# Reading a minibinder's interface with an archaeal integrase

The target is an integrase family protein from Euryarchaeota, possibly a single domain of it. Its binding site combines several helices with neighbouring loops rich in lysine and arginine. All structures and outcomes here come from a predictive model, and real binding may differ.

Target sequence: MTWEYQLTTTNENENTKNTQYKWDLGLKYHETKDKLIKEIENLKNKEILYKNDIKRLAYLIILLTQLRNGCRIGEAITAIVGFCSNIDRINWEYPIIAVKVEKRKDNHFREIILPKYIKKHDLEIIKNFILNLKDEYEKEENKEKAHKKIISKISMWAKRNLGINTHSLRYAYITYKAEKQRPAQIIAKITGHKNLDMIVDYTQTQLARKELLNEEDD

The starting binder has 65 residues in three helices: NEDEEEDAEDLDELESLTVEMIILMQKRGVSAKKIDAMLEVVYEAEDDPDLRKELIKLFKEILAQ

Modelled complex:
């Protein structure tokens, strides 16, 4: 009888599956959220946070913010810069900031919610790192190139260290919401689609805000 | 301004069709890796209006089936 062979095969298959899971985590909303939160917890539980740990924590907070909002990575960076720049003015009941939707030429803004898991203390830990990124960006003559360089650093770090594609984080949230909600106008409002001007109806705006604040997405 | 409106409309349409494509591909058992590869092309199309229009047309044809 070959019972021991089966146990060995199971262990080898688990290791192979773990390697493959790096690519899958970017599209599965709840699994990706849980992974990001666990990585953040591991860093926060260290006795000493070195400079590289603070960088990693900042990147993870940006990625979790991207996932929670279904936004582009650059929009999440802008939001975190804004939150860190105004840390003492954050309304912790409704921690929301408006950022310009990227790639659009029409100056459309959307709301970004800080994930409920992220507390004031977490922002205080990364504040100086984030504000240094802001300062380096503001000094650059070519702002677009500077912004793209920051995006590239975070995107490559996420791919190499977590197996996460930041493009997938955006769509992980959007598809998760689309499968739970059917009115496309509400989804578009949450994701910053401007073609909802006929939906500047107070009721639709309040419903979209309610969905943005939905604690189940945290 | 008219170029800005068309560009914004195409970006919104591309996003909506991409969501439909992801849902379809997941239901058909397409791997996350292949879906990620498609999303890289969608990302390129966000900066390339001609590629964007081609993807919109292609996604519409696929989803109409």

Every mutation is in the binder. Each variant is compared with the reference, meaning the best design so far.

## 1. Glu4→Lys + Leu11→Lys

In the first helix, Glu4 lies against target Lys105, and Leu11 against target Lys103 and Arg104. Should two lysines here count as a gain in binding?

No, predicted binding drops, and the binder has no dependable placement. Positive charges facing this basic loop are probably repelled, though either mutation could be responsible.

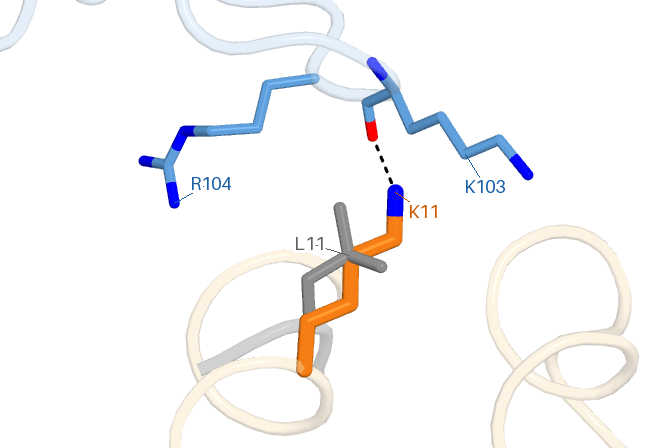
Leu11→Lys beside target Lys103 and Arg104, with the old side chain gray, the new one orange and target residues blue. Only one of the repeated predictions is pictured each time, with dashes for its possible hydrogen bonds; a bond that most other predictions lack is treated as absent in the text.

## 2. Glu40→Gln

Glu40, in the second helix, hydrogen-bonds to target Asn165. If glutamine were the only difference, would binding stay the same?

Yes, it is predicted to stay about the same. Gln40 gives up the bond and only grazes target His167, suggesting that this exchange costs little. The reference stands.

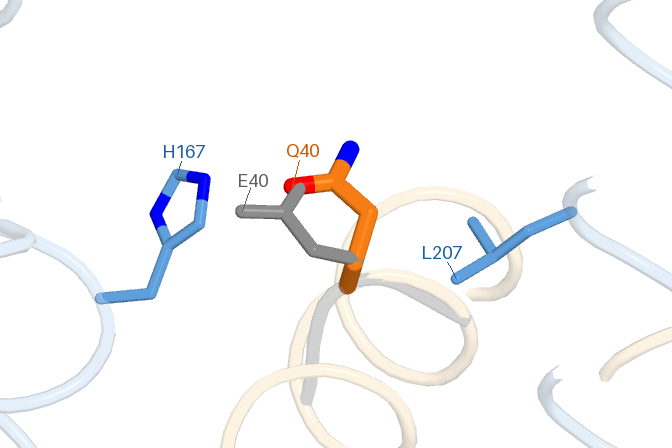
Glu40→Gln with target His167 and Leu207.

## 3. Val19→Leu

Val19, in the first helix, rests on target Tyr171, Ile174 and Thr175. Would you class binding with leucine as increased, decreased or unchanged?

It is essentially unchanged in the model, so valine stays. Leu19 trades target Tyr171 for Ala178 while keeping the other contacts. Extra bulk seems tolerated but unrewarded.

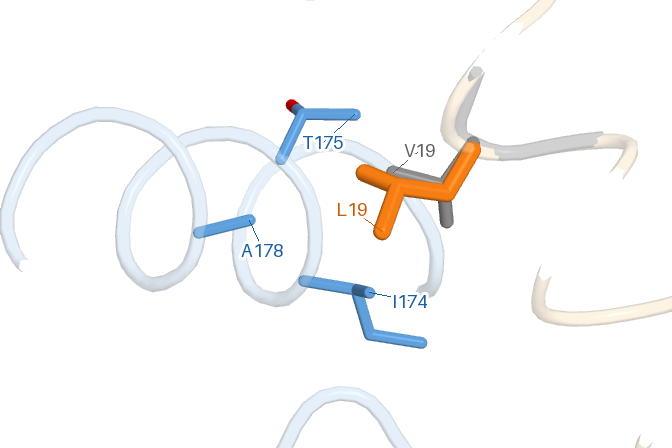
Val19→Leu with target Ile174, Thr175 and Ala178.

## 4. Ile23→Arg + Glu46→Tyr

Ile23 touches target Glu179. In the second helix, Glu46 forms a salt bridge with target Arg72 and leans on Lys103. How does this pair affect the favourability of binding?

Predicted favourability falls sharply, and the model cannot settle on a pose. Tyrosine cannot replace an acid in a salt bridge, which may explain the loss, but arginine could also contribute.

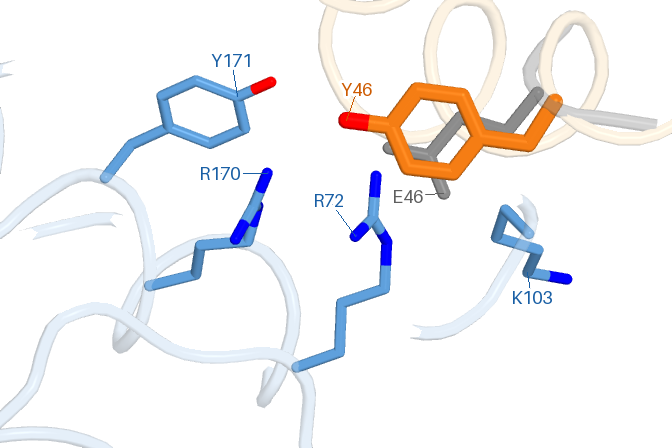
Glu46→Tyr with target Arg72, Lys103, Arg170 and Tyr171.

## 5. Ile22→Arg

Ile22 nestles against target Tyr171 and Thr175. Does arginine improve binding, or is it a liability?

It is a predicted liability, leaving the binder's placement uncertain. A long, charged side chain probably suits this aromatic patch less well than a compact, nonpolar one.

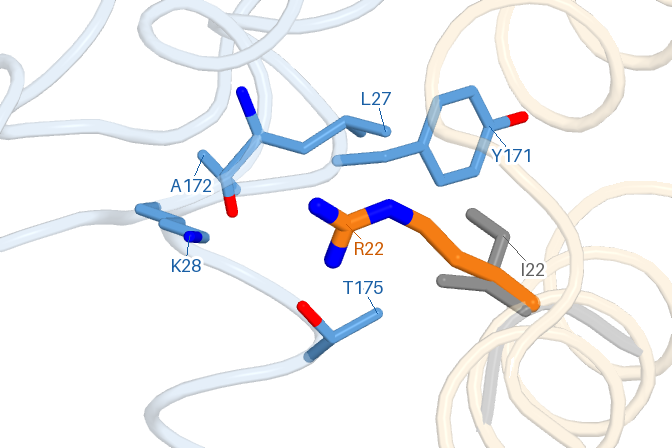
Ile22→Arg with target Leu27, Tyr171 and Thr175.

## 6. Ala8→Lys + Asp36→Arg

Ala8 just brushes target Arg104 and Asp106, while Asp36 sits against target Asn165. Are these mutations good or bad for binding?

They are bad, by prediction, and no reliable pose emerges. Both add bulk and positive charge near basic target residues, a plausible cause that cannot be pinned on either alone.

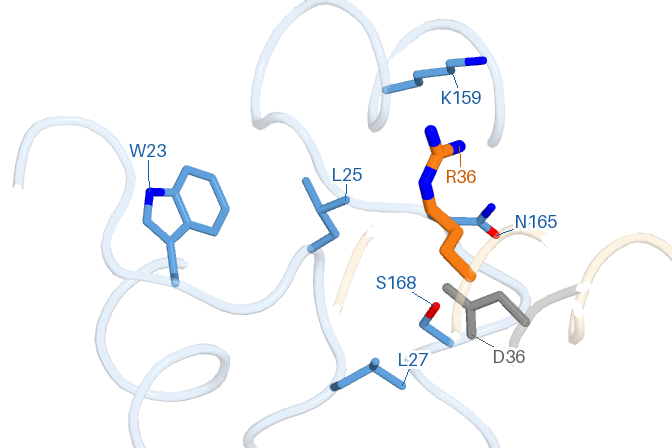
Asp36→Arg with target Leu25, Lys159, Asn165 and Ser168.

## 7. Glu46→Ile + Asp47→Asn

Glu46 and Asp47 form salt bridges with target Arg72 and Lys103, respectively. Is this a variant that gains binding?

No, the predicted loss is large, and the binding arrangement becomes unclear. Neither replacement carries a charge, so the pair likely removes an electrostatic anchor.

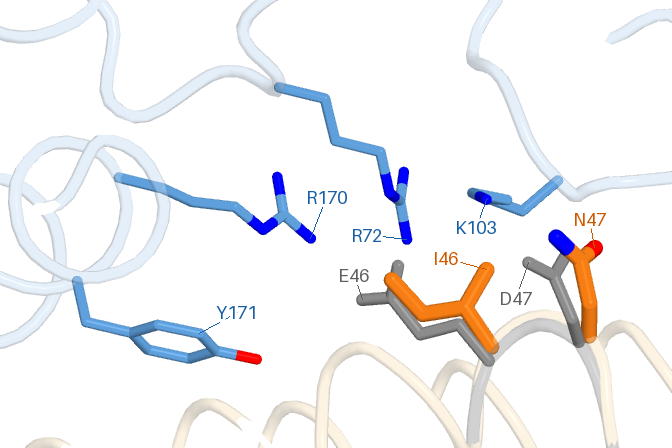
Glu46→Ile + Asp47→Asn with target Arg72, Lys103, Arg170 and Tyr171.

## 8. Arg28→Gln

Arg28, late in the first helix, makes no lasting contact with the target. With glutamine as the sole change, would binding remain the same?

No, predicted binding increases greatly, and this variant becomes the reference. Gln28 settles against target His193, Lys194 and Leu196 and hydrogen-bonds to the Lys194 backbone. Binder Glu20, Leu24 and Lys27 also gain contacts. A neutral amide can probably approach this lysine-bearing loop more easily than arginine can.

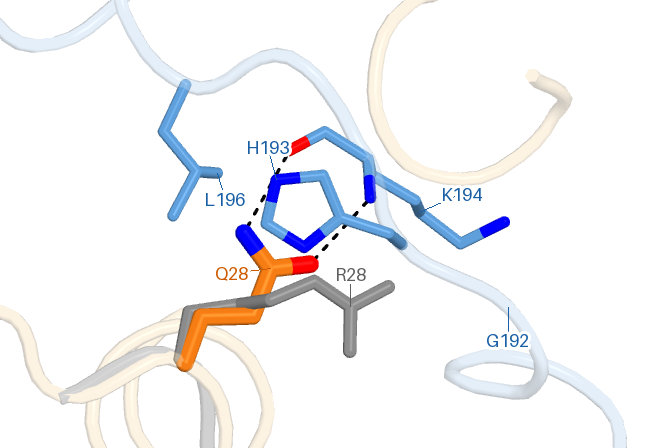
Arg28→Gln with target Gly192, His193, Lys194 and Leu196.

## 9. Leu51→Phe + Leu58→Lys

In the third helix, Leu51 meets target Tyr202 and Gln206, and Leu58 covers target Met198, Ile199 and Tyr202. Is binding increased, decreased or unchanged?

Computed binding is roughly unchanged, and neither mutation is kept. Phe51 retains leucine's partners, while Lys58 holds only Tyr202, and binder Gln28 loses its hydrogen bond. These contacts do not explain the even result.

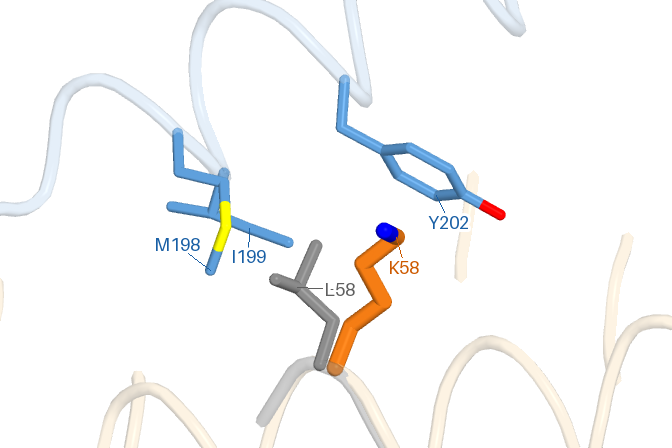
Leu58→Lys with target Met198, Ile199 and Tyr202.

## 10. Val19→Ala + Ile62→Val

Val19 contacts target Tyr171, Ile174 and Thr175, and Ile62, near the binder's end, contacts target Ile199. What do smaller side chains do to the favourability of binding?

It goes up in the model, and both mutations enter the reference. Ala19 only skims its neighbours, and Val62 still reaches Ile199. Binder Glu20 switches its salt bridge from target Lys189 to Arg182 and gains contact with Ile190. Trimming may let the helices seat differently, but neither mutation can be credited separately.

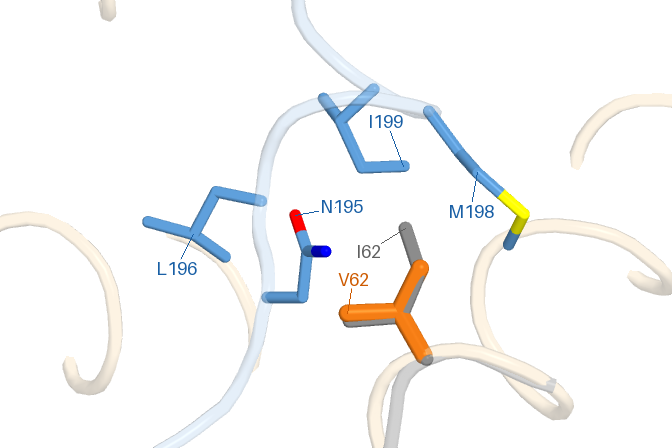
Ile62→Val with target Asn195, Leu196, Met198 and Ile199.

## 11. Met21→Tyr + Tyr43→Ser

Met21 lies on target Ile199, and Tyr43 on target His167. Is this pair an improvement or a liability?

It is a severe liability in the prediction. Tyr21 adds contact with target Leu196 and Ser43 hydrogen-bonds to His167, yet binder Leu24 loses target Thr191 and Lys194. Added bulk at 21 or the missing ring at 43 may disturb the fit.

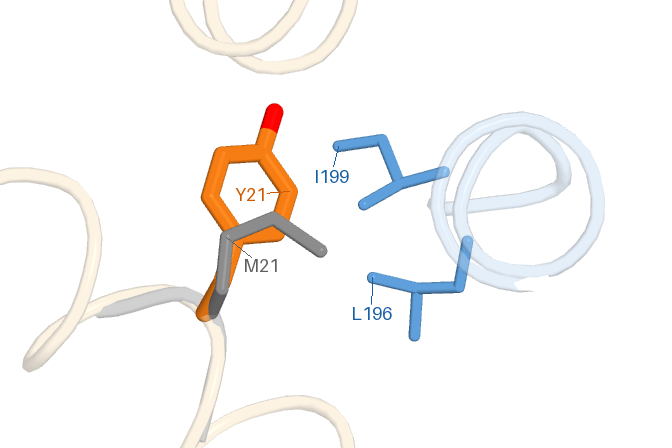
Met21→Tyr with target Leu196 and Ile199.

## 12. Tyr43→Asn + Glu54→Trp

Tyr43 rests against target His167, while Glu54, in the third helix, hydrogen-bonds to target Tyr202. Is this combination good or bad for binding?

The model rates it as bad. Asn43 hydrogen-bonds to His167, but Trp54 finds no stable partner. Both variants at 43 hint that a hydrogen bond cannot replace the aromatic ring, although each carries a second mutation.

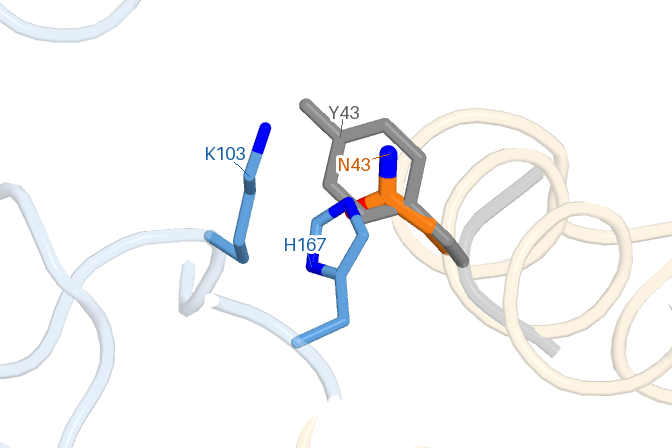
Tyr43→Asn with target Lys103 and His167.

## 13. Leu51→Phe

Leu51 still touches target Tyr202 and Gln206. Should phenylalanine alone be considered a gain?

No, it loses predicted binding. Phe51 leaves Tyr202 for target Leu207 and Lys210, keeping Gln206, and binder Glu20 loses its bridge to target Arg182. The same mutation was tolerated alongside Lys58 in an earlier reference, so its effect seems to depend on its surroundings.

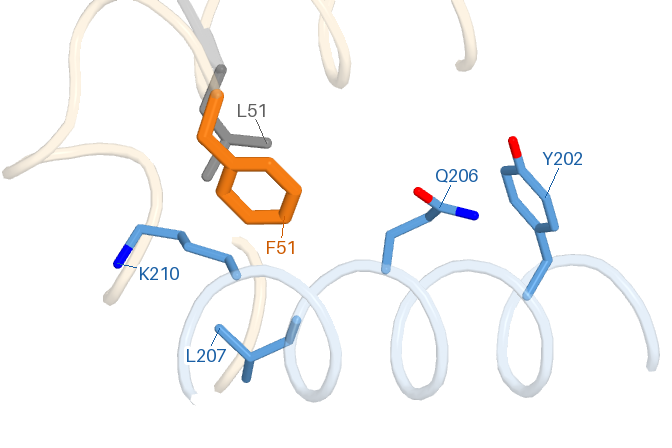
Leu51→Phe with target Tyr202, Gln206, Leu207 and Lys210.

## 14. Glu46→Asp

Glu46 now bridges both target Arg72 and Arg170 and touches Lys103. If it were only shortened to aspartate, would binding hold steady?

Yes, the model expects about the same binding, and glutamate stays. Asp46 loses Arg170 but keeps the others. Given the paired variants with tyrosine and isoleucine here, charge appears to matter more than reach.

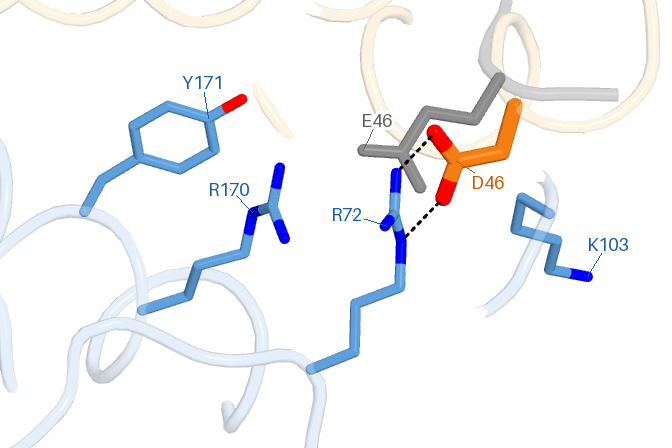
Glu46→Asp with target Arg72, Lys103, Arg170 and Tyr171.

## 15. Ala8→Ser

Ala8 has only glancing contact with target Arg104 and Asp106. Does serine leave binding higher, lower or unchanged?

Predicted binding is practically unchanged, so alanine remains. Ser8 hydrogen-bonds to Asp106, but at the interface's edge such a bond may merely replace one with water.

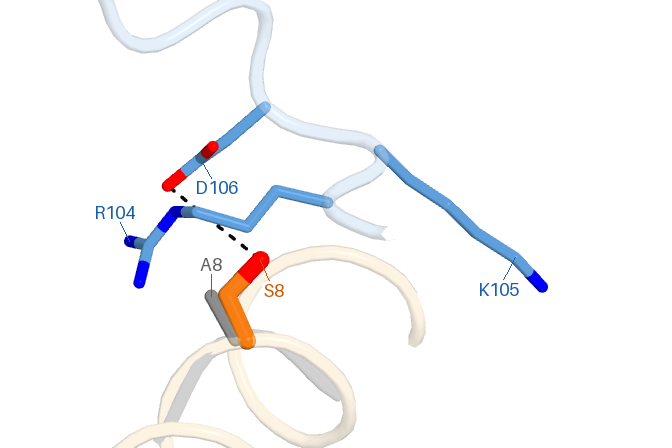
Ala8→Ser with target Arg104, Lys105 and Asp106.

## 16. Ala37→Lys + Val42→Thr

In the second helix, Ala37 lightly touches target Thr203 and Leu207, and Val42 grazes target Tyr171. How does the favourability of binding respond?

It drops steeply in the model, and the binder shifts. Lys37 contacts target Gln204, adding a hydrogen bond through its own backbone, while Thr42 brushes target His167. Binder Met21 loses target Ile199. Lysine may be too large here, or threonine too polar.

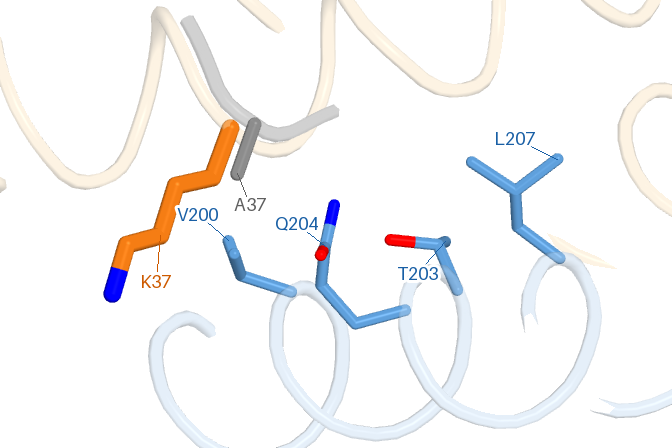
Ala37→Lys with target Val200, Thr203, Gln204 and Leu207.

## What the target wants from a binder

The best design carries Val19→Ala + Arg28→Gln + Ile62→Val. Its predicted binding is far better than the start's, with a confidently modelled interface.

Final sequence: NEDEEEDAEDLDELESLTAEMIILMQKQGVSAKKIDAMLEVVYEAEDDPDLRKELIKLFKEVLAQ

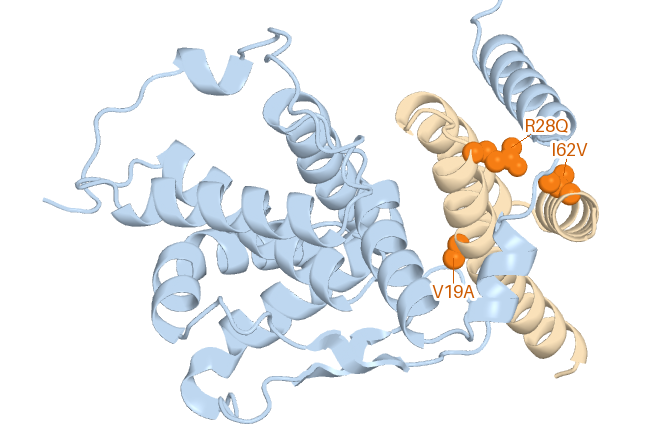
The final complex, with the target pale blue, the binder pale orange and the mutated side chains as orange spheres.

The predictions favor acids facing the target's basic residues. Binder Glu46 pairs with target Arg72 and Arg170, and Asp47 with Lys103, with aspartate also acceptable at 46. Binder Asp12, Glu15 and Glu20 form further salt bridges, though these positions were never mutated. The clearest single gain is neutral Gln28, which bonds to the backbone of target Lys194.

Elsewhere, the predictions favor nonpolar side chains of moderate size: binder Ile22 against target Tyr171, Leu51 against Tyr202, and Met21 and Val62 against Ile199. Alanine at 19 is favored together with Val62, and paired variants suggest keeping a ring at 43 and a small residue at 37.

They disfavor arginine at 22 or 28, added positive charge near the target's basic loops, and removing the acids at 46 and 47 together. A new hydrogen bond or a larger side chain does not by itself promise better predicted binding.